Q: What is the starting design, and how does it sit on its target?

A: It is a nanobody against a DUF6508 domain-containing protein from Neobacillus. Every structure and binding outcome here is predicted by modelling, not measured.

Q: Here is the target: MNYKKQIDYIPYFANDKTEFCKWISGYPNYDDRLGDFINSIYETDLLKKDYLDDINGKITDKDIIKAIPTSNFELLKSILTYYVRQERFCDGIWAMAAKEKVFLKILYRLREIVGQ

And the starting binder, numbered sequentially: QVQLQESGGGSVQAGGSLRLSCVASGSILRVLFFDWYRQAPGKQRELVAGITINGIIEYGDFVKGRFTISRDNAKNTVYLQMDSLKPEDTAVYYCAAIVYSIGRKLQRYWGHGTQVTVSS

Co-folded model of the target and the binder:
Amino acid sequence: MNYKKQIDYIPYFANDKTEFCKWISGYPNYDDRLGDFINSIYETDLLKKDYLDDINGKITDKDIIKAIPTSNFELLKSILTYYVRQERFCDGIWAMAAKEKVFLKILYRLREIVGQ
Amino acid sequence: QVQLQESGGGSVQAGGSLRLSCVASGSILRVLFFDWYRQAPGKQRELVAGITINGIIEYGDFVKGRFTISRDNAKNTVYLQMDSLKPEDTAVYYCAAIVYSIGRKLQRYWGHGTQVTVSS
Repeated sequence: MNYKKQIDYIPYFANDKTEFCKWISGYPNYDDRLGDFINSIYETDLLKKDYLDDINGKITDKDIIKAIPTSNFELLKSILTYYVRQERFCDGIWAMAAKEKVFLKILYRLREIVGQ
Repeated sequence: QVQLQESGGGSVQAGGSLRLSCVASGSILRVLFFDWYRQAPGKQRELVAGITINGIIEYGDFVKGRFTISRDNAKNTVYLQMDSLKPEDTAVYYCAAIVYSIGRKLQRYWGHGTQVTVSS
């Protein structure tokens, strides 16, 4: 399985100067590269259908984020799926996940897992 | 420009069925996911069901197996089969979608809504 396209986004998410989103007329206007990243995830097998089953024991985003550095591949896919799918509840979640370094942490762990 | 158009709403008696459709049209590369929401008068909009291009399906708790979401990726169309309808299902049903458009813009779009009325 080849995730190089996604892992190559690490420098993008690591850049603290990036503006991931501008709010225009009440809607998020995502940076084009963030949109490209989200679309690229849907081209992979990284999205997991029963992702909530793996996450139900974690009450807050802090609990979920704490789990990333030690997660196995199945849990990591569920965490990624959780953040990719949260946008349906609240506009701007993808930009928040980018700014809070959630996607960066996920990609670092993905690189560790698949680099073996 | 992308537009969503709902159809299939109407009036039925309790226990009846309706099938909603929503077509996404315009400058579309991919519809990453569709959602159905509903809003009854005086209530907050709530998620009914969602389906991604990869086949991840999610339902609101109140659905309890009565509704089935599906999509036809070739037609950029989402469906909601609603069975065993109850008066509390009366609401305006909205289609929403996250669309990756030809300009490489990723954005949410909303339909105008279709009325579903379930009488006792």

Which parts meet?

A: The binder covers a mostly helical surface. CDR1 lies against target Asn39, Tyr42 and Arg88, while CDR2 reaches target Tyr42, Lys49 and Arg85. CDR3 meets target Asp36, Trp94 and Asp91, and the framework touches target Arg88 and Phe89.

Q: Binder Tyr100 hydrogen-bonds to target Asp36 and rests against Asn39. Does swapping Tyr100 to Ile make a better binder?

A: No, a far worse one in the prediction, with no reliable pose. Isoleucine has no hydroxyl to offer the aspartate, which probably contributes.

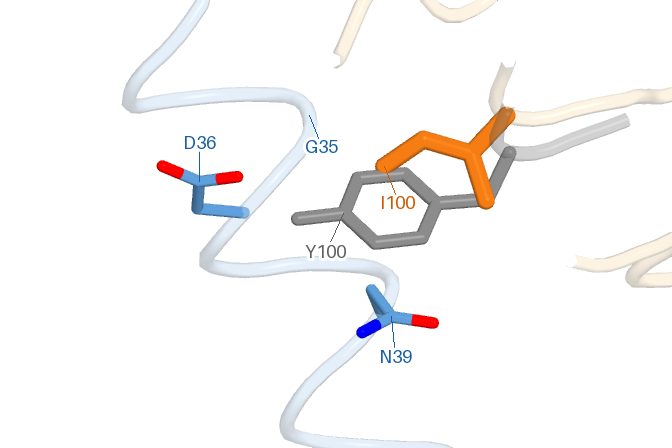
Tyr100 to Ile near target Asp36 and Asn39, with the old side chain gray, the new one orange and target residues blue. Only one of the repeated predictions is pictured each time, with dashes for its possible hydrogen bonds; the discussion ignores those that don't recur across predictions.

Q: Binder Asp35 lies against target Arg88. Assume Asp35 to Glu is introduced. Is binding predicted to drop?

A: Yes, sharply, and the model cannot place the binder with confidence. The charge is unchanged, so the extra length may be the problem.

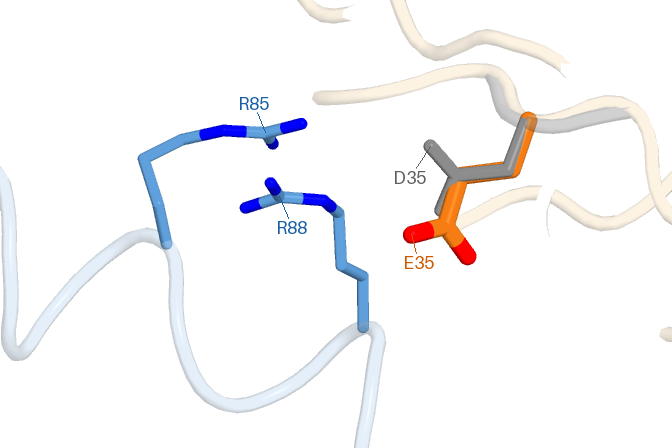
Asp35 to Glu, overlaid on the earlier pose, near target Arg85 and Arg88.

Q: Back at binder Tyr100, beside target Asp36 and Asn39, how does Tyr100 to Asn change binding?

A: It is predicted to erode binding badly, leaving the pose uncertain. Asparagine can donate a hydrogen bond, but likely lacks tyrosine's reach and broad face.

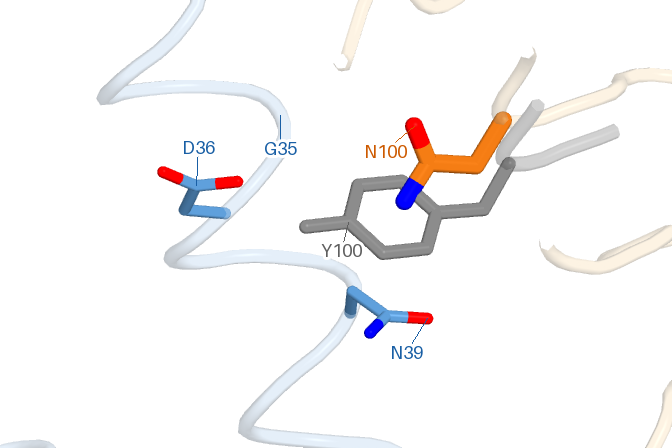
Tyr100 to Asn near target Asp36 and Asn39.

Q: Binder Phe33 contacts target Tyr42, Arg85 and Trp94; binder Ile53 meets target Tyr42; binder Leu106 meets target Gly35, Ile38 and Trp94. Will Phe33 to Tyr, Ile53 to Leu and Leu106 to Tyr strengthen engagement?

A: No, predicted engagement is much weaker, with no dependable pose. The tyrosines may crowd the interface, but this variant cannot separate the swaps.

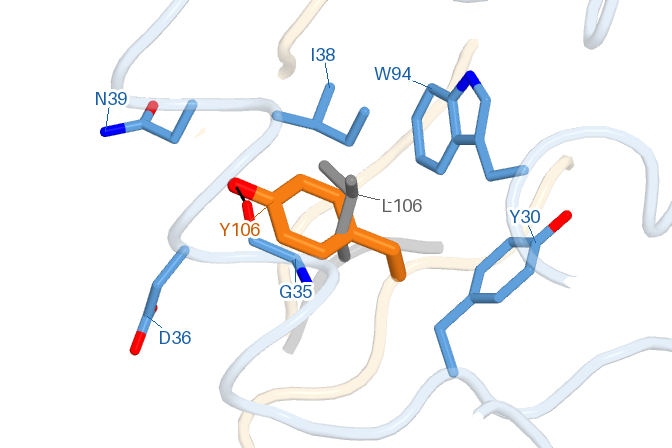
Leu106 to Tyr near target Gly35, Ile38 and Trp94.

Q: Binder Leu29 has no lasting contact, and binder Asn54 grazes the target around Thr44. Binder Arg108 hydrogen-bonds to target Glu87's backbone, lies on Arg88 and pairs with Asp91. True or false: Leu29 to Pro, Asn54 to Arg and Arg108 to Asn change binding very little.

A: False; predicted binding deteriorates greatly. Arg54 hydrogen-bonds to target Thr44's backbone, while neither Pro29 nor Asn108 holds a contact. Lost contacts at 108 or a proline-distorted CDR1 could be responsible.

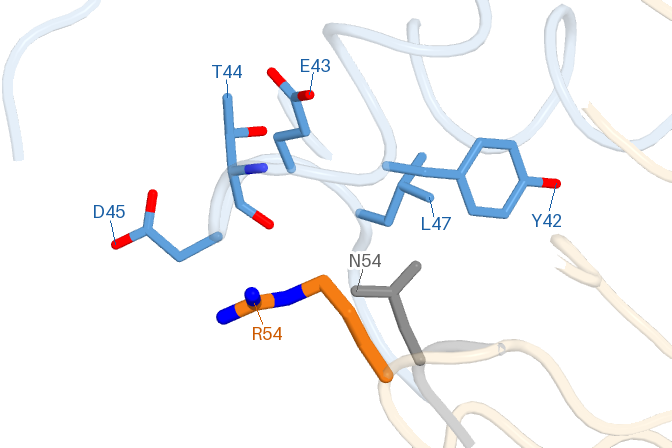
Asn54 to Arg near target Glu43 and Thr44.

Q: Binder Glu58 hydrogen-bonds to target Tyr51 and forms salt bridges with Arg85 and Arg88. Does Glu58 to Phe improve the binder?

A: No, it is predicted to be worse. The ring only leans on target Arg88, apparently a poor substitute for a negative charge beside these arginines.

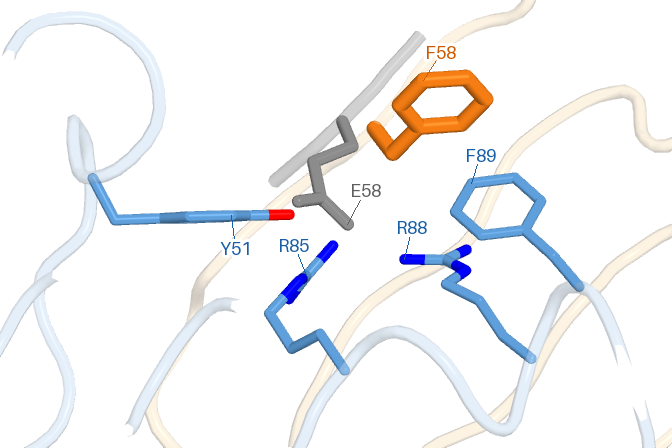
Glu58 to Phe near target Tyr51, Arg85 and Arg88.

Q: Binder Phe33 sits against target Tyr42, Arg85 and Trp94. Assume Phe33 to Leu alone. Is binding predicted to drop?

A: No, it is predicted to rise, and this becomes the working design. Leu33 rests on target Arg88 instead. Binder Arg108 gains a salt bridge to target Glu87, while binder Glu58 loses target Tyr51. A smaller side chain may let the surfaces settle together better.

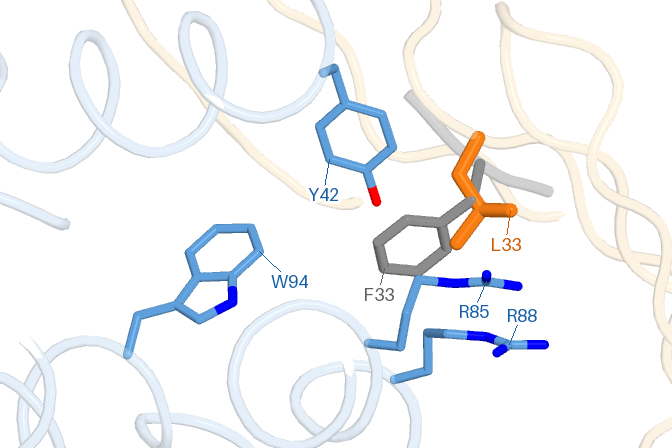
Phe33 to Leu among target Tyr42, Arg85, Arg88 and Trp94.

Q: Binder Arg30 now forms a salt bridge with target Glu43. What does Arg30 to Tyr do to binding?

A: It erodes predicted binding severely, and no convincing pose emerges. A neutral ring cannot replace the charge pairing, which is the likely cost.

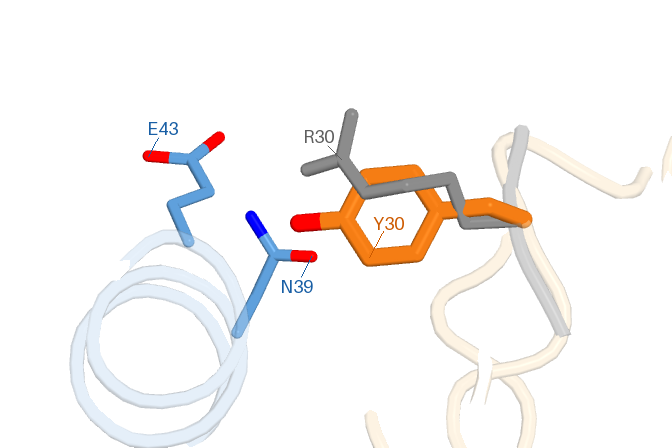
Arg30 to Tyr, overlaid on the earlier pose, near target Asn39 and Glu43.

Q: Binder Asn54 hydrogen-bonds to target Tyr42's backbone, binder Ile57 brushes target Lys49, and binder Leu106 contacts target Gly35, Ile38 and Trp94. Will Asn54 to Arg, Ile57 to Thr and Leu106 to Ile strengthen engagement?

A: Yes, in the prediction, and all three enter the working design. Arg54 hydrogen-bonds to the backbone of target Glu43 and Thr44, Thr57 still brushes target Lys49, and Ile106 adds target Tyr30 to leucine's contacts. Added reach and packing may help, but no swap earns the credit alone; Arg54 also appeared in a much poorer variant.

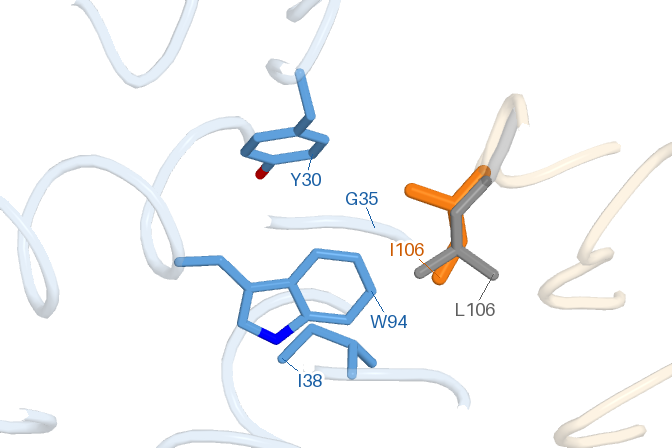
Leu106 to Ile among target Tyr30, Gly35, Ile38 and Trp94.

Q: Binder Leu32 rests on target Asn39 and Tyr42, binder Thr52 on target Tyr42, and binder Tyr100 meets target Asp36 and Asn39. True or false: Leu32 to Val, Thr52 to Ser and Tyr100 to Pro change binding very little.

A: False; modelled binding falls steeply and the pose is unresolved. Each swap shrinks a contacting side chain, so gaps may open, though their separate effects are unknown.

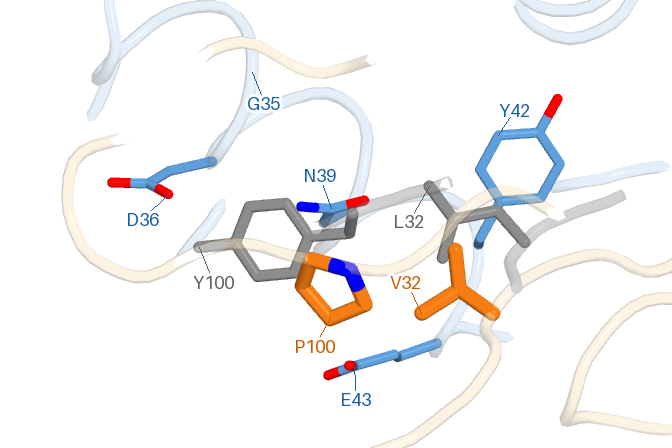
Leu32 to Val and Tyr100 to Pro near target Asp36, Asn39 and Tyr42.

Q: Binder Leu32 touches target Asn39 and Tyr42. Does Leu32 to Gly alone make a better binder?

A: No, a far worse one by prediction, without a trustworthy pose. Glycine removes the packing side chain and may also loosen the loop.

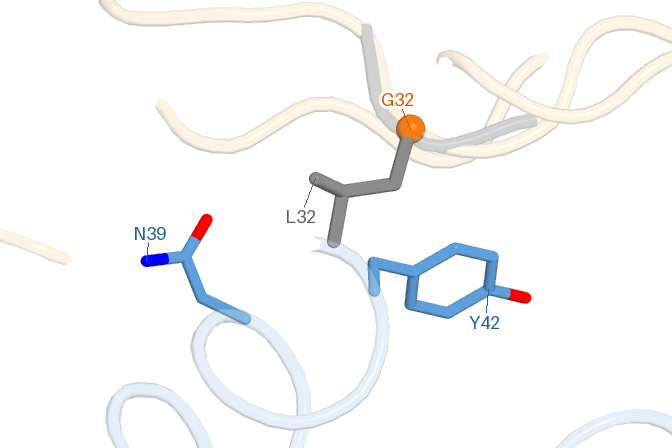
Leu32 to Gly, overlaid on the earlier pose, near target Asn39 and Tyr42.

Q: Binder Arg104 forms a salt bridge with target Asp36. Assume Arg104 to Met. Is binding predicted to drop?

A: Yes, it is. Methionine lies against target Asp32 and Asp36, but this acidic patch presumably prefers a positive partner.

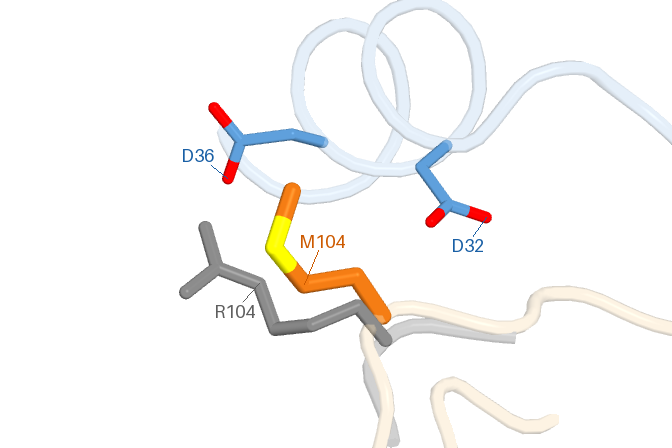
Arg104 to Met near target Asp32 and Asp36.

Q: Binder Leu32 meets target Asn39 and Tyr42, binder Tyr100 meets target Asp36 and Asn39, and binder Arg108 meets target Glu87, Arg88 and Asp91. How do Leu32 to Arg, Tyr100 to Ile and Arg108 to Leu change binding?

A: They erode predicted binding heavily, with no secure pose. Ile100 has already fared badly alone, so this says little about the other swaps.

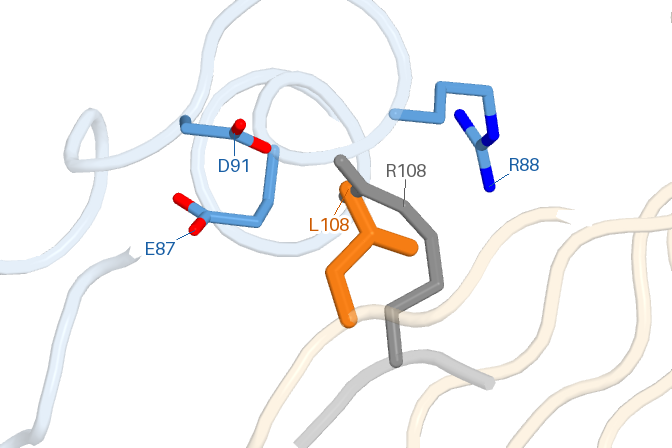
Arg108 to Leu near target Glu87, Arg88 and Asp91.

Q: Take binder Leu32 again, against target Asn39 and Tyr42. Will Leu32 to Phe let the binder engage more strongly?

A: No, far less strongly in the model, which finds no reliable placement. With glycine also disfavored, the site seems to need a particular size and shape.

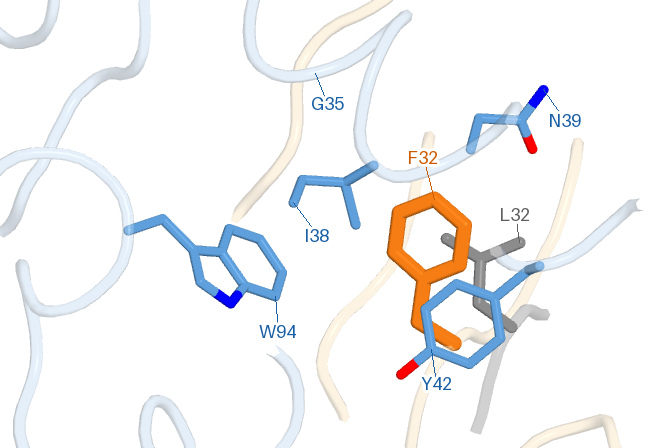
Leu32 to Phe near target Asn39, Tyr42 and Trp94.

Q: Binder Asp35 now pairs with target Arg88, and binder Ile53 skims target Tyr42. Binder Arg108 lies on target Arg88 and pairs with Glu87 and Asp91. True or false: Asp35 to Ser, Ile53 to Leu and Arg108 to Lys change binding very little.

A: False; predicted binding deteriorates. Ser35 hardly reaches target Arg88, and Leu53 skims target Tyr42 and Glu43. Lys108 holds target Asp91 and Glu87's backbone but loses the Glu87 salt bridge. The missing charge at 35 is a plausible cause, though it is not isolated.

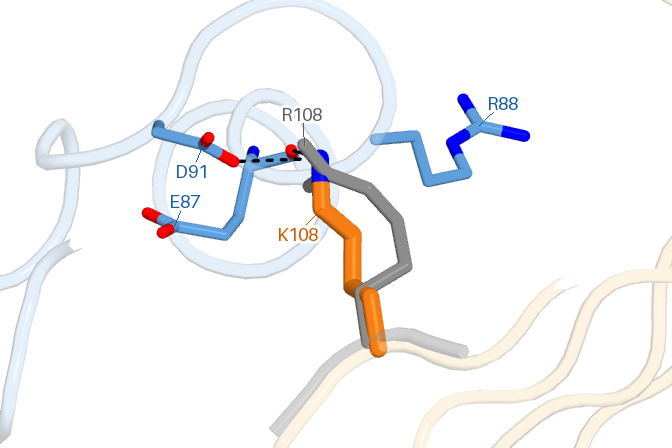
Arg108 to Lys near target Glu87, Arg88 and Asp91.

Q: Binder Arg30 bonds to target Asn39 and Glu43, binder Leu32 meets target Asn39 and Tyr42, and binder Arg108 meets target Glu87, Arg88 and Asp91. Do Arg30 to Thr, Leu32 to Gln and Arg108 to Ala improve the binder?

A: No, it is predicted to be far worse, and its pose is unclear. Positions 30 and 32 have each proved sensitive alone, so either could explain this.

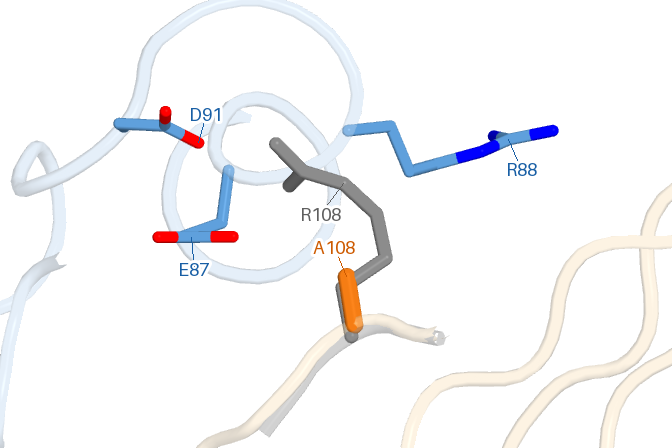
Arg108 to Ala, overlaid on the earlier pose, near target Glu87, Arg88 and Asp91.

Q: Binder Leu33 rests on target Arg88. Assume Leu33 to Asp. Is binding predicted to drop?

A: No, it is predicted to rise, and Asp33 joins the working design. It keeps touching target Arg88, hydrogen-bonds to Tyr42 and forms a salt bridge with Arg85. Binder Tyr37 and Leu47 gain contact with target Phe89, while binder Arg108 loses its salt bridge to target Glu87. A compact acid appears to suit this arginine-lined spot better than either hydrophobic residue.

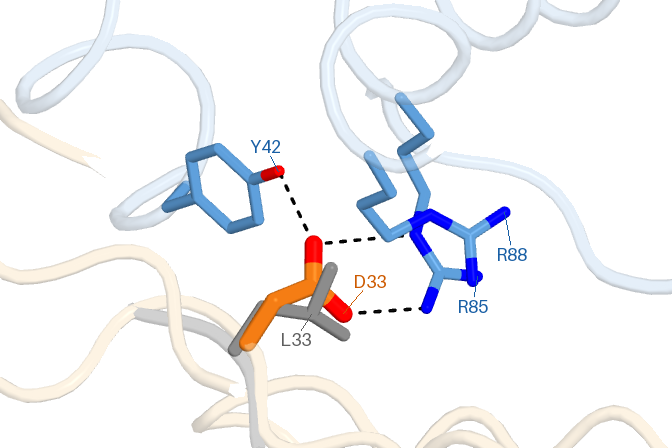
Leu33 to Asp among target Tyr42, Arg85 and Arg88.

Q: Binder Tyr100 still bonds to target Asp36 and touches Asn39. How does Tyr100 to Ile change binding in this working design?

A: It erodes predicted binding, though less drastically than before. Ile100 stays against target Asn39 but loses the hydrogen bond, and binder Arg104 slips off target Asp32. The improved interface elsewhere may cushion the loss.

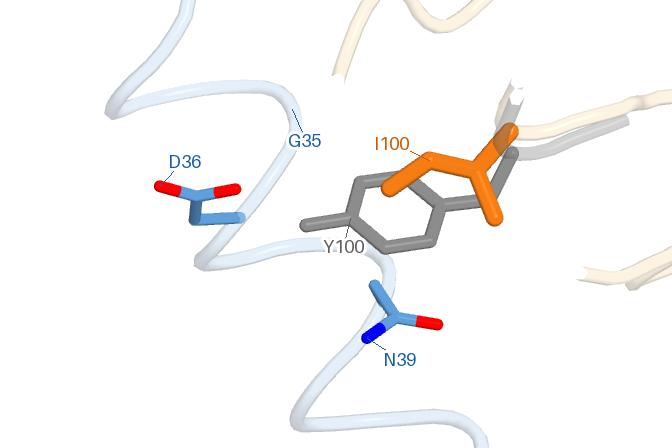
Tyr100 to Ile beside target Gly35, Asp36 and Asn39.

Q: Binder Arg108 hydrogen-bonds to the backbone of target Glu87 and Arg88, lies on Arg88 and pairs with Asp91. Will Arg108 to His strengthen engagement?

A: No, predicted binding is about the same, so Arg108 stays. Histidine keeps only the packing on target Arg88. The polar contacts therefore seem dispensable here, which cautions against blaming position 108 for the earlier combined losses.

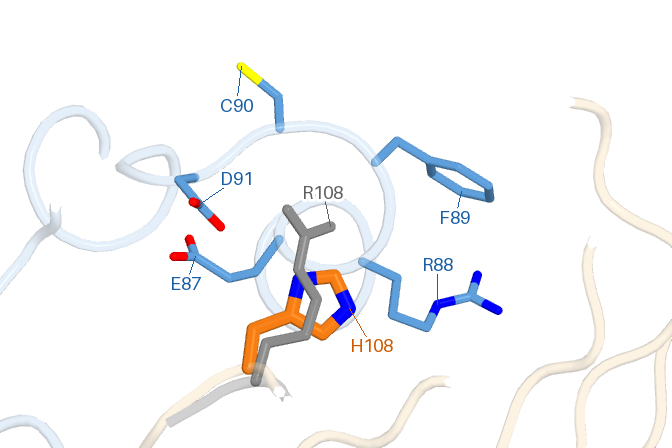
Arg108 to His near target Glu87, Arg88 and Asp91.

Q: Which design is best overall?

A: The one carrying Phe33 to Asp, Asn54 to Arg, Ile57 to Thr and Leu106 to Ile. It is predicted to bind far better than the start, with a confidently modelled interface.

Its sequence is: QVQLQESGGGSVQAGGSLRLSCVASGSILRVLDFDWYRQAPGKQRELVAGITIRGITEYGDFVKGRFTISRDNAKNTVYLQMDSLKPEDTAVYYCAAIVYSIGRKIQRYWGHGTQVTVSS

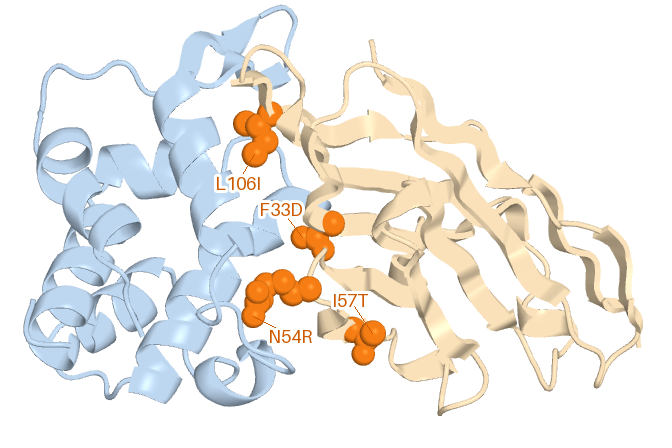
The final complex, with the target pale blue, the binder pale orange and side chains that differ from the start as orange spheres.

Q: What does this target want from a binder?

A: The predictions favor acids at binder positions 33, 35 and 58, facing target Arg85 and Arg88, with short aspartates at 33 and 35. They favor arginines at binder 30 and 104, opposite target Glu43 and Asp36. Binder Leu32 supplies fitted packing on target Asn39 and Tyr42, and binder Tyr100 a ring and hydroxyl for target Asn39 and Asp36.

Binder Arg54, Thr57 and Ile106 are supported only as a group, and position 108 accepts histidine as well as arginine. The predictions argue against removing the paired charges at 30, 58 or 104, lengthening Asp35, resizing Leu32 or shrinking Tyr100.